An antibody Fv against a YCII-related domain, mutation by mutation

The starting design is an antibody Fv modelled against a YCII-related domain-containing protein from an Actinomycetes bacterium. VL lies mainly on the target's loops, while VH reaches across a helix, a strand and an adjoining loop.

Target, possibly one domain of the full protein: MNRTLDEGEAAATMPRFACFLRPPTSDPRPVSAEVLAAHTAYLHQLLADGRLVAAGLLDDPREGLMVFDAVDLEHARAIAAADPAVADGGRQAIVRQWNVEIERSRETTSPT

Starting design: VH: EVQLVESGGGLVKPGGSLRLSCAASGYTDDFYSIHWVRQAPGKGLEWIGYITMSLGSTHYNEKFKTRFTISVDKAKNSAYLQMNSLRAEDTAVYYCTRSLGMQLYFDYWGQGTLVTVSS VL: DIQMTQSPSSLSASVGDRVTITCRASEDIYGYLAWYQQKPGKVPKLLIYDADTLETGVPSRFSGTGSGTDYTLTISSLQPEDVATYFCQQDYSYPLTFGQGTKLEIK

Predicted complex (target, then binder):
Amino acid sequence: MNRTLDEGEAAATMPRFACFLRPPTSDPRPVSAEVLAAHTAYLHQLLADGRLVAAGLLDDPREGLMVFDAVDLEHARAIAAADPAVADGGRQAIVRQWNVEIERSRETTSPT
Amino acid sequence: EVQLVESGGGLVKPGGSLRLSCAASGYTDDFYSIHWVRQAPGKGLEWIGYITMSLGSTHYNEKFKTRFTISVDKAKNSAYLQMNSLRAEDTAVYYCTRSLGMQLYFDYWGQGTLVTVSS
Amino acid sequence: DIQMTQSPSSLSASVGDRVTITCRASEDIYGYLAWYQQKPGKVPKLLIYDADTLETGVPSRFSGTGSGTDYTLTISSLQPEDVATYFCQQDYSYPLTFGQGTKLEIK
């Protein structure tokens, strides 16, 4: 259950969170293809809702990172818990608020 | 139907360079990765690395990353393997392969293209 | 790097035989293992992923089992069209690595 946001204010005013997805310590088996497809669909929904900033694999292929905006840590944890890969139990979510202080400005093309 | 077609293989002298192409067709979106895998004569398969077709993110086997570069041309739905400083031991059939989403096993393989590095 | 060792390197069997091919990882890979079939002159084909899950369209005579470091591909009743080289691949950690292959022939 995600918290309802009641405003259409710009995402830049919302806190940002890093959510690390890691296999559980015990029984770190692969997540099924069906659950991975549901996870992918969830990420696309978060992107369409304007919450997801980016997501991808880390330098360990069993680990992922998603970065998203939420109203507070409780809301961020609810977003993470609703991820099908987390709800399945195949991944554990570690959610941290990320206080971004330095960021590249808008870029729409590759520099030459 | 999904298809992967490699091209660009051939004979090259040691120290030379070669660029392989992988043309992908039959896809409805770009949420997949193209990997390069090679098989030397009489040897097993060896993973080189991948590129995501969506954003061009790469990961390399450390063995190759100083000499080989993977790139993508999204408009052509194609991936490339640039191989530099080639050696005799780089002689192999080079395959491009696909993995979906976060998966790292290969549901489609191209036919392969032969690279021969010989004086 | 995780090394994958297949056994045997080659084997011959009769049509109808039960065939087993093993794959051993140098460390635990927790079921992150795929099996491929490469028939002579053909591209490799995915048979099994996640150690025990059969890819769509693969005949049910193929199965996979295993855990930890030890994994097995089984053909319950060998058919003439199963002549191929079989290889395993781990996707537990980078770099992705393959077994050296097992060549299967019909007697």

All structures and binding effects here are model predictions, and experiments might show something different. Residues are numbered sequentially along each chain, without an antibody numbering scheme.

In CDR-L1, VL Y30 rests on target P28, and VL Y32 lies against target R29, P30 and R62 while hydrogen bonding to R91. Nearby, VL Y49 meets target A33, VL D50 touches target P30, and VL D52 forms a salt bridge with target R29. In CDR-L3, VL Y92 packs and hydrogen bonds with target R62, and VL Y94 covers target D59 and P61. VH F31, H59, M102 and L104 contact target T40, D59, L57 and P61, respectively. Each design is built on, and compared with, the best so far, called the template.

The first design, VL Y32D, ranks far lower than the template. Aspartate might seem a good partner for the target arginines around this tyrosine, but the mutant cannot be placed reliably on the target. Its short side chain probably supplies neither the ring's packing surface nor its reach to target R91.

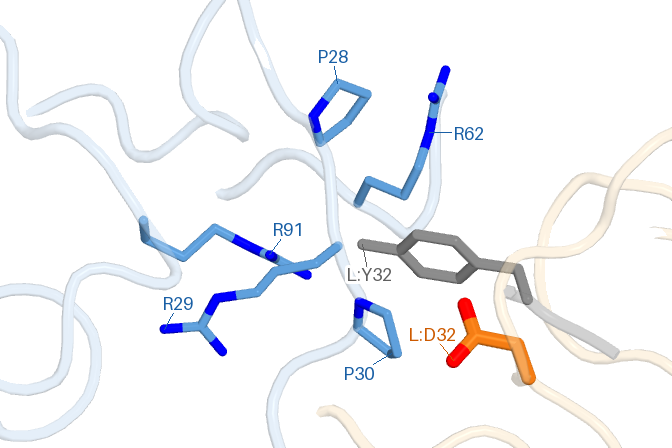
VL Y32D, with the old side chain in gray, the new one in orange, and target P28, R29, P30, R62 and R91 in blue. Throughout, dashed lines are the polar contacts of just the one model drawn; the description keeps to bonds found in a majority of the models.

VL Y32L is also predicted to be strongly deleterious. Leucine is hydrophobic, but lacks the flat face that tyrosine presents to target R29, P30 and R62, and the hydroxyl for R91. No dependable binding mode emerges, which suggests that hydrophobicity alone is insufficient.

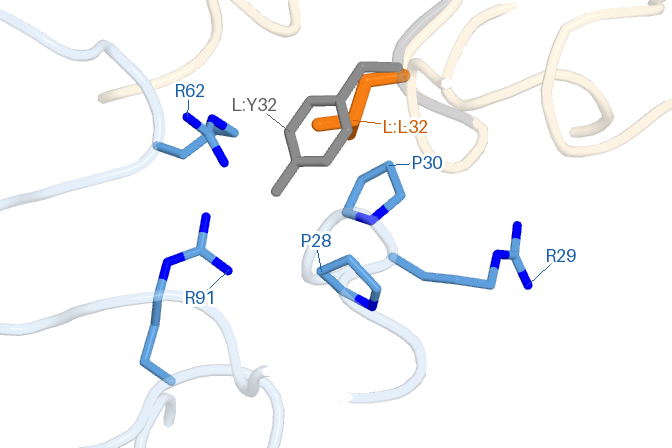
VL Y32L, overlaid on the template's pose, near target P28, R29, P30, R62 and R91.

Combining VH F31Y with VL S93A is predicted to be neutral. The new CDR-H1 tyrosine keeps the contact with target T40 and extends to H44, while VH M102 picks up target H39. VL residue 93 only grazes target P61, as either serine or alanine. Extra contacts need not improve a design, and neither mutation is kept.

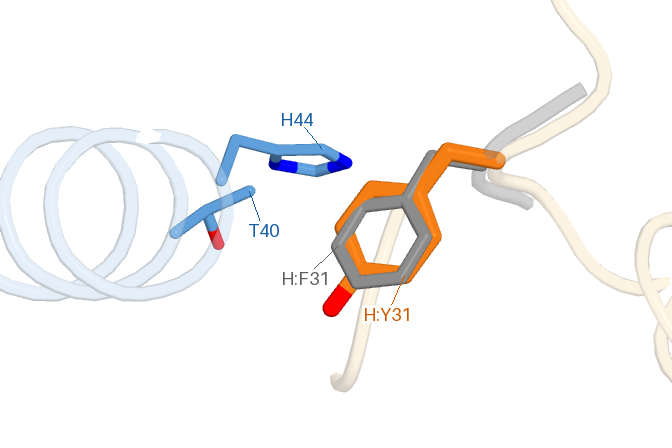
VH F31Y beside target T40 and H44.

With VH Y105I, the modelled interaction gets weaker. This CDR-H3 tyrosine only brushes target A33, and the mutant's placement is uncertain, so direct contacts do not explain the loss. The ring may support the loop or the pairing of VH with VL.

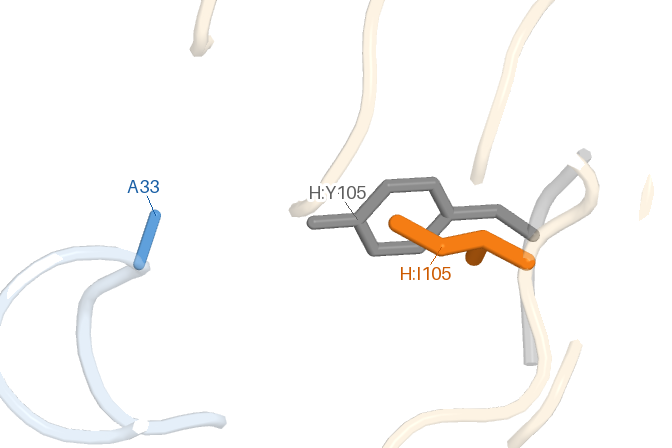
VH Y105I beside target A33.

A design carrying VL Y30G and VL Y32F ranks far lower. Glycine removes the ring that lies on target P28, and phenylalanine removes the hydroxyl available to target R91. The complex has no convincing arrangement, and because the mutations come together, we cannot tell whether phenylalanine alone would be tolerated.

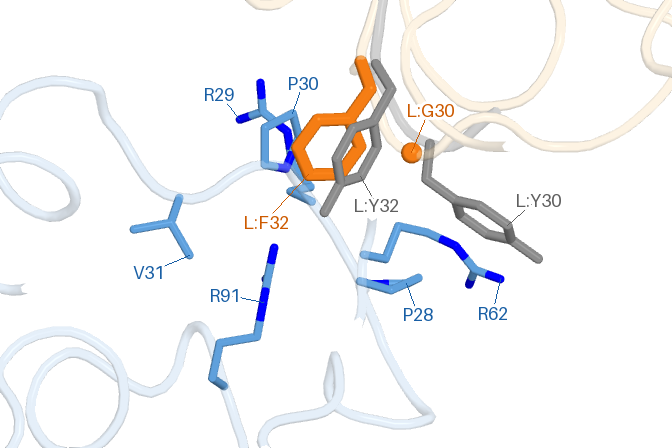
VL Y30G and Y32F, overlaid on the template's pose, with target P28 to V31, R62 and R91.

Together, VL G31D and VL Y94S make the modelled interaction much weaker. In the template, VL G31 scarcely reaches target P30, whereas VL Y94 lies across target D59 and P61. With no trustworthy pose for the mutant, this design alone cannot separate the added charge from the lost ring.

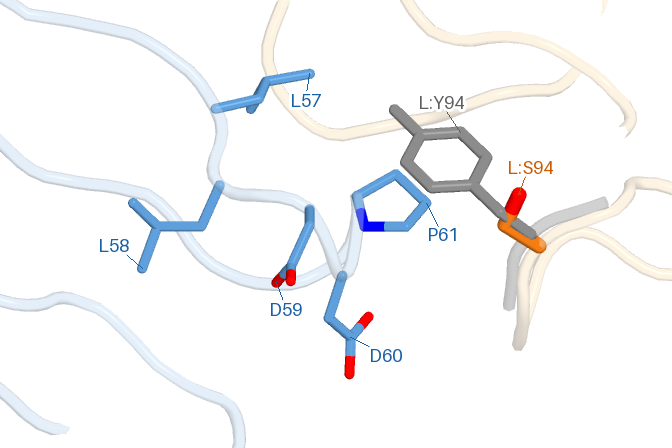
VL Y94S beside target L57 to P61.

VL D52E leaves the ranking about the same. Glutamate preserves the charge in CDR-L2, but the longer side chain loses the salt bridge to target R29 and finds no lasting partner. That bridge therefore seems to contribute little, as is common for ion pairs exposed to water. The template keeps aspartate.

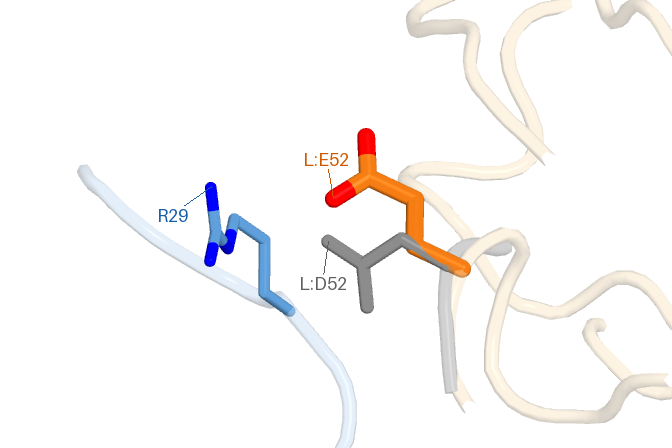
VL D52E beside target R29.

The predicted effect of VL Y32I is strongly deleterious. Isoleucine branches close to the backbone and probably cannot spread over target R29, P30 and R62 as tyrosine does. Nor can its side chain hydrogen bond to target R91. As with leucine, the binding mode is unresolved.

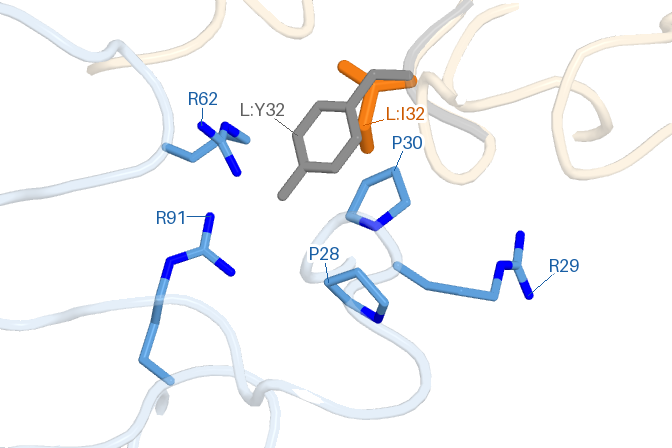
VL Y32I, overlaid on the template's pose, near target P28, R29, P30, R62 and R91.

The VL Y32T design ranks far lower too, again without a reliable pose. Threonine has a hydroxyl, but holds it much nearer the backbone, presumably out of reach of target R91. The single mutations here all point to a need for tyrosine's combination of length, flat surface and polar tip.

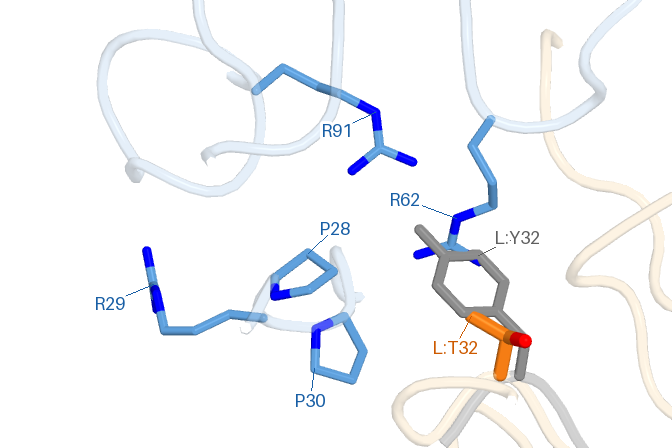
VL Y32T near target P28, R29, P30, R62 and R91.

VL D91H is predicted to be neutral. The CDR-L3 aspartate makes only glancing contact with target P61, and histidine makes no consistent contact at all. Neither side chain appears to do much at the interface, and the starting design remains the template.

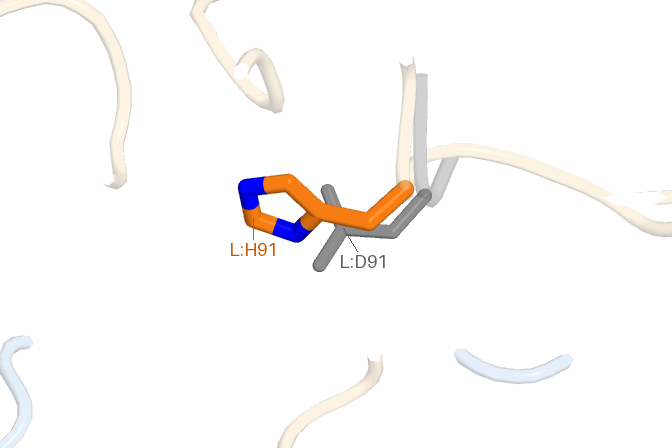
VL D91H, with no target residue close enough to be drawn.

Pairing VL Y30M with VL Y94T makes the modelled interaction much weaker. A flexible methionine replaces the ring on target P28, and a small threonine replaces the ring on target D59 and P61. The mutant's position on the target is uncertain, and either substitution, or both, could be responsible.

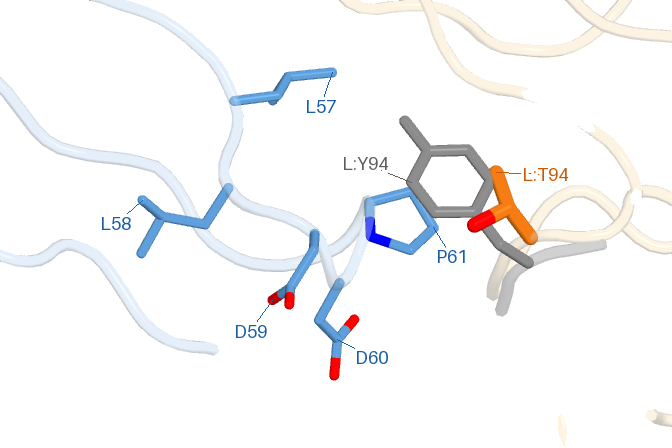
VL Y94T, overlaid on the template's pose, beside target L57 to P61.

With VL G31D alone, the modelled interaction gets stronger. Where glycine hardly meets target P30, aspartate packs against both R29 and P30. VL Y30 also gains contact with target R29, and VL Y32 adds a hydrogen bond to the backbone of target P28. A negative charge plausibly suits the neighbouring arginine, although no salt bridge is seen, and replacing glycine may steady CDR-L1. The earlier loss with VL G31D and Y94S now looks attributable to the serine, or to the combination. VL G31D joins the template.

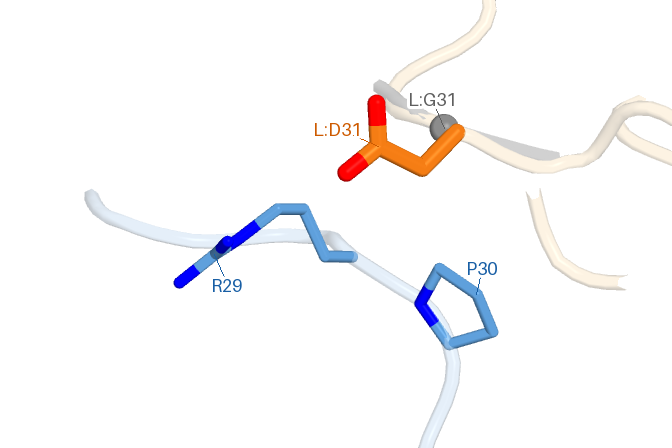
VL G31D beside target R29 and P30.

The design with VL Y92H and VL Y94F ranks higher. Histidine retains the packing and backbone hydrogen bond with target R62 but loses the second hydrogen bond, while phenylalanine stays on target P61 and lets go of D59. Target R62 gains hydrogen bonds with VL Y32 and the backbone of VL D91, whereas the newly acquired contacts of VL Y30 with target R29 and VL Y32 with target P28 disappear. Unlike serine or threonine, phenylalanine preserves a ring against the proline, which suggests that the ring matters more than the hydroxyl at VL 94. Neither mutation can be credited alone, and both enter the template.

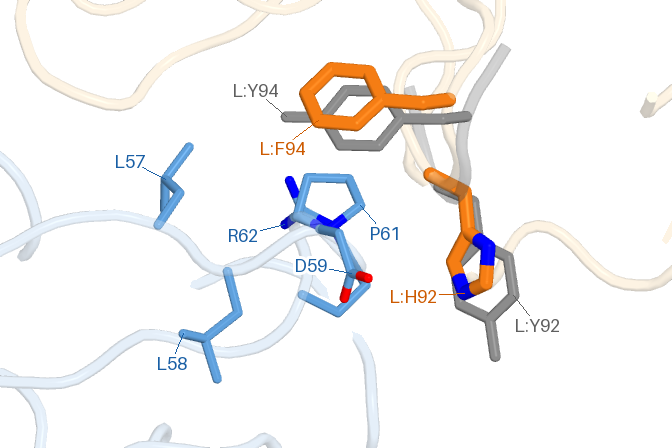
VL Y92H and Y94F beside target L57, L58, D59, P61 and R62.

VL Y30V is predicted to be strongly deleterious. Valine still touches target P28 and adds R29, and VH L104 gains target L57, so the contacts do not account for the drop. A broad ring may cover the proline, or support CDR-L1, better than a small branched side chain. The template keeps tyrosine.

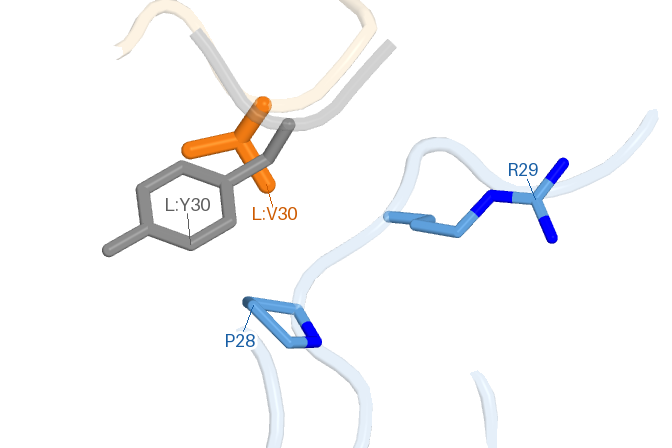
VL Y30V beside target P28 and R29.

The predicted effect of VH M102W is beneficial. The CDR-H3 methionine contacts only target L57, whereas tryptophan spans G56 and L57 on the target's strand and H39 on its helix, and hydrogen bonds to T40. The indole probably suits this site because it offers a large, rigid surface together with a hydrogen bond donor. Elsewhere, VL H92 gains a second hydrogen bond to target R62 and VL F94 reaches target D59, while VL Y32 and D91 lose their hydrogen bonds to target R62. The mutation is kept.

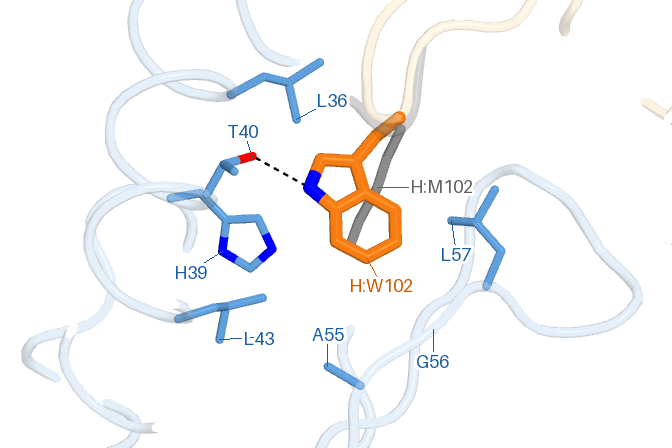
VH M102W among target L36, H39, T40, L43, A55, G56 and L57.

The best design overall carries VH M102W with VL G31D, Y92H and Y94F. It ranks far higher than the starting design, and its interface is predicted with confidence.

Final design: VH: EVQLVESGGGLVKPGGSLRLSCAASGYTDDFYSIHWVRQAPGKGLEWIGYITMSLGSTHYNEKFKTRFTISVDKAKNSAYLQMNSLRAEDTAVYYCTRSLGWQLYFDYWGQGTLVTVSS VL: DIQMTQSPSSLSASVGDRVTITCRASEDIYDYLAWYQQKPGKVPKLLIYDADTLETGVPSRFSGTGSGTDYTLTISSLQPEDVATYFCQQDHSFPLTFGQGTKLEIK

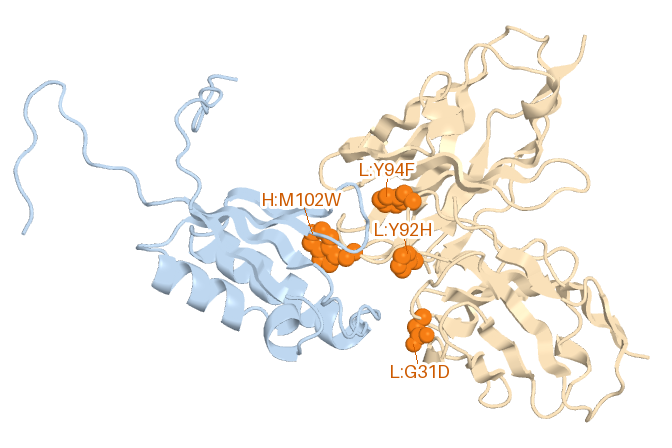
The final complex, with the target in pale blue, the Fv in pale orange, and the side chains that differ from the start as orange spheres.

Against this target, the predictions favor aromatic side chains laid over the prolines and arginines of its loops. They call for tyrosine at VL 32, among target R29, P30, R62 and R91, and tyrosine at VL 30, on target P28, with aspartate between them at VL 31. In CDR-L3, they favor the pair of VL H92 on target R62 and VL F94 on target D59 and P61. In CDR-H3, they prefer tryptophan at VH 102, bridging the target's helix and strand, and tyrosine over isoleucine at VH 105, despite its slight contact.

The changes tried at VH 31 and at VL 52, 91 and 93 bring no predicted gain. The substitutions to avoid are small or aliphatic side chains in place of the rings at VL 30 and 32, and probably at VL 94, where the evidence comes only from paired mutations.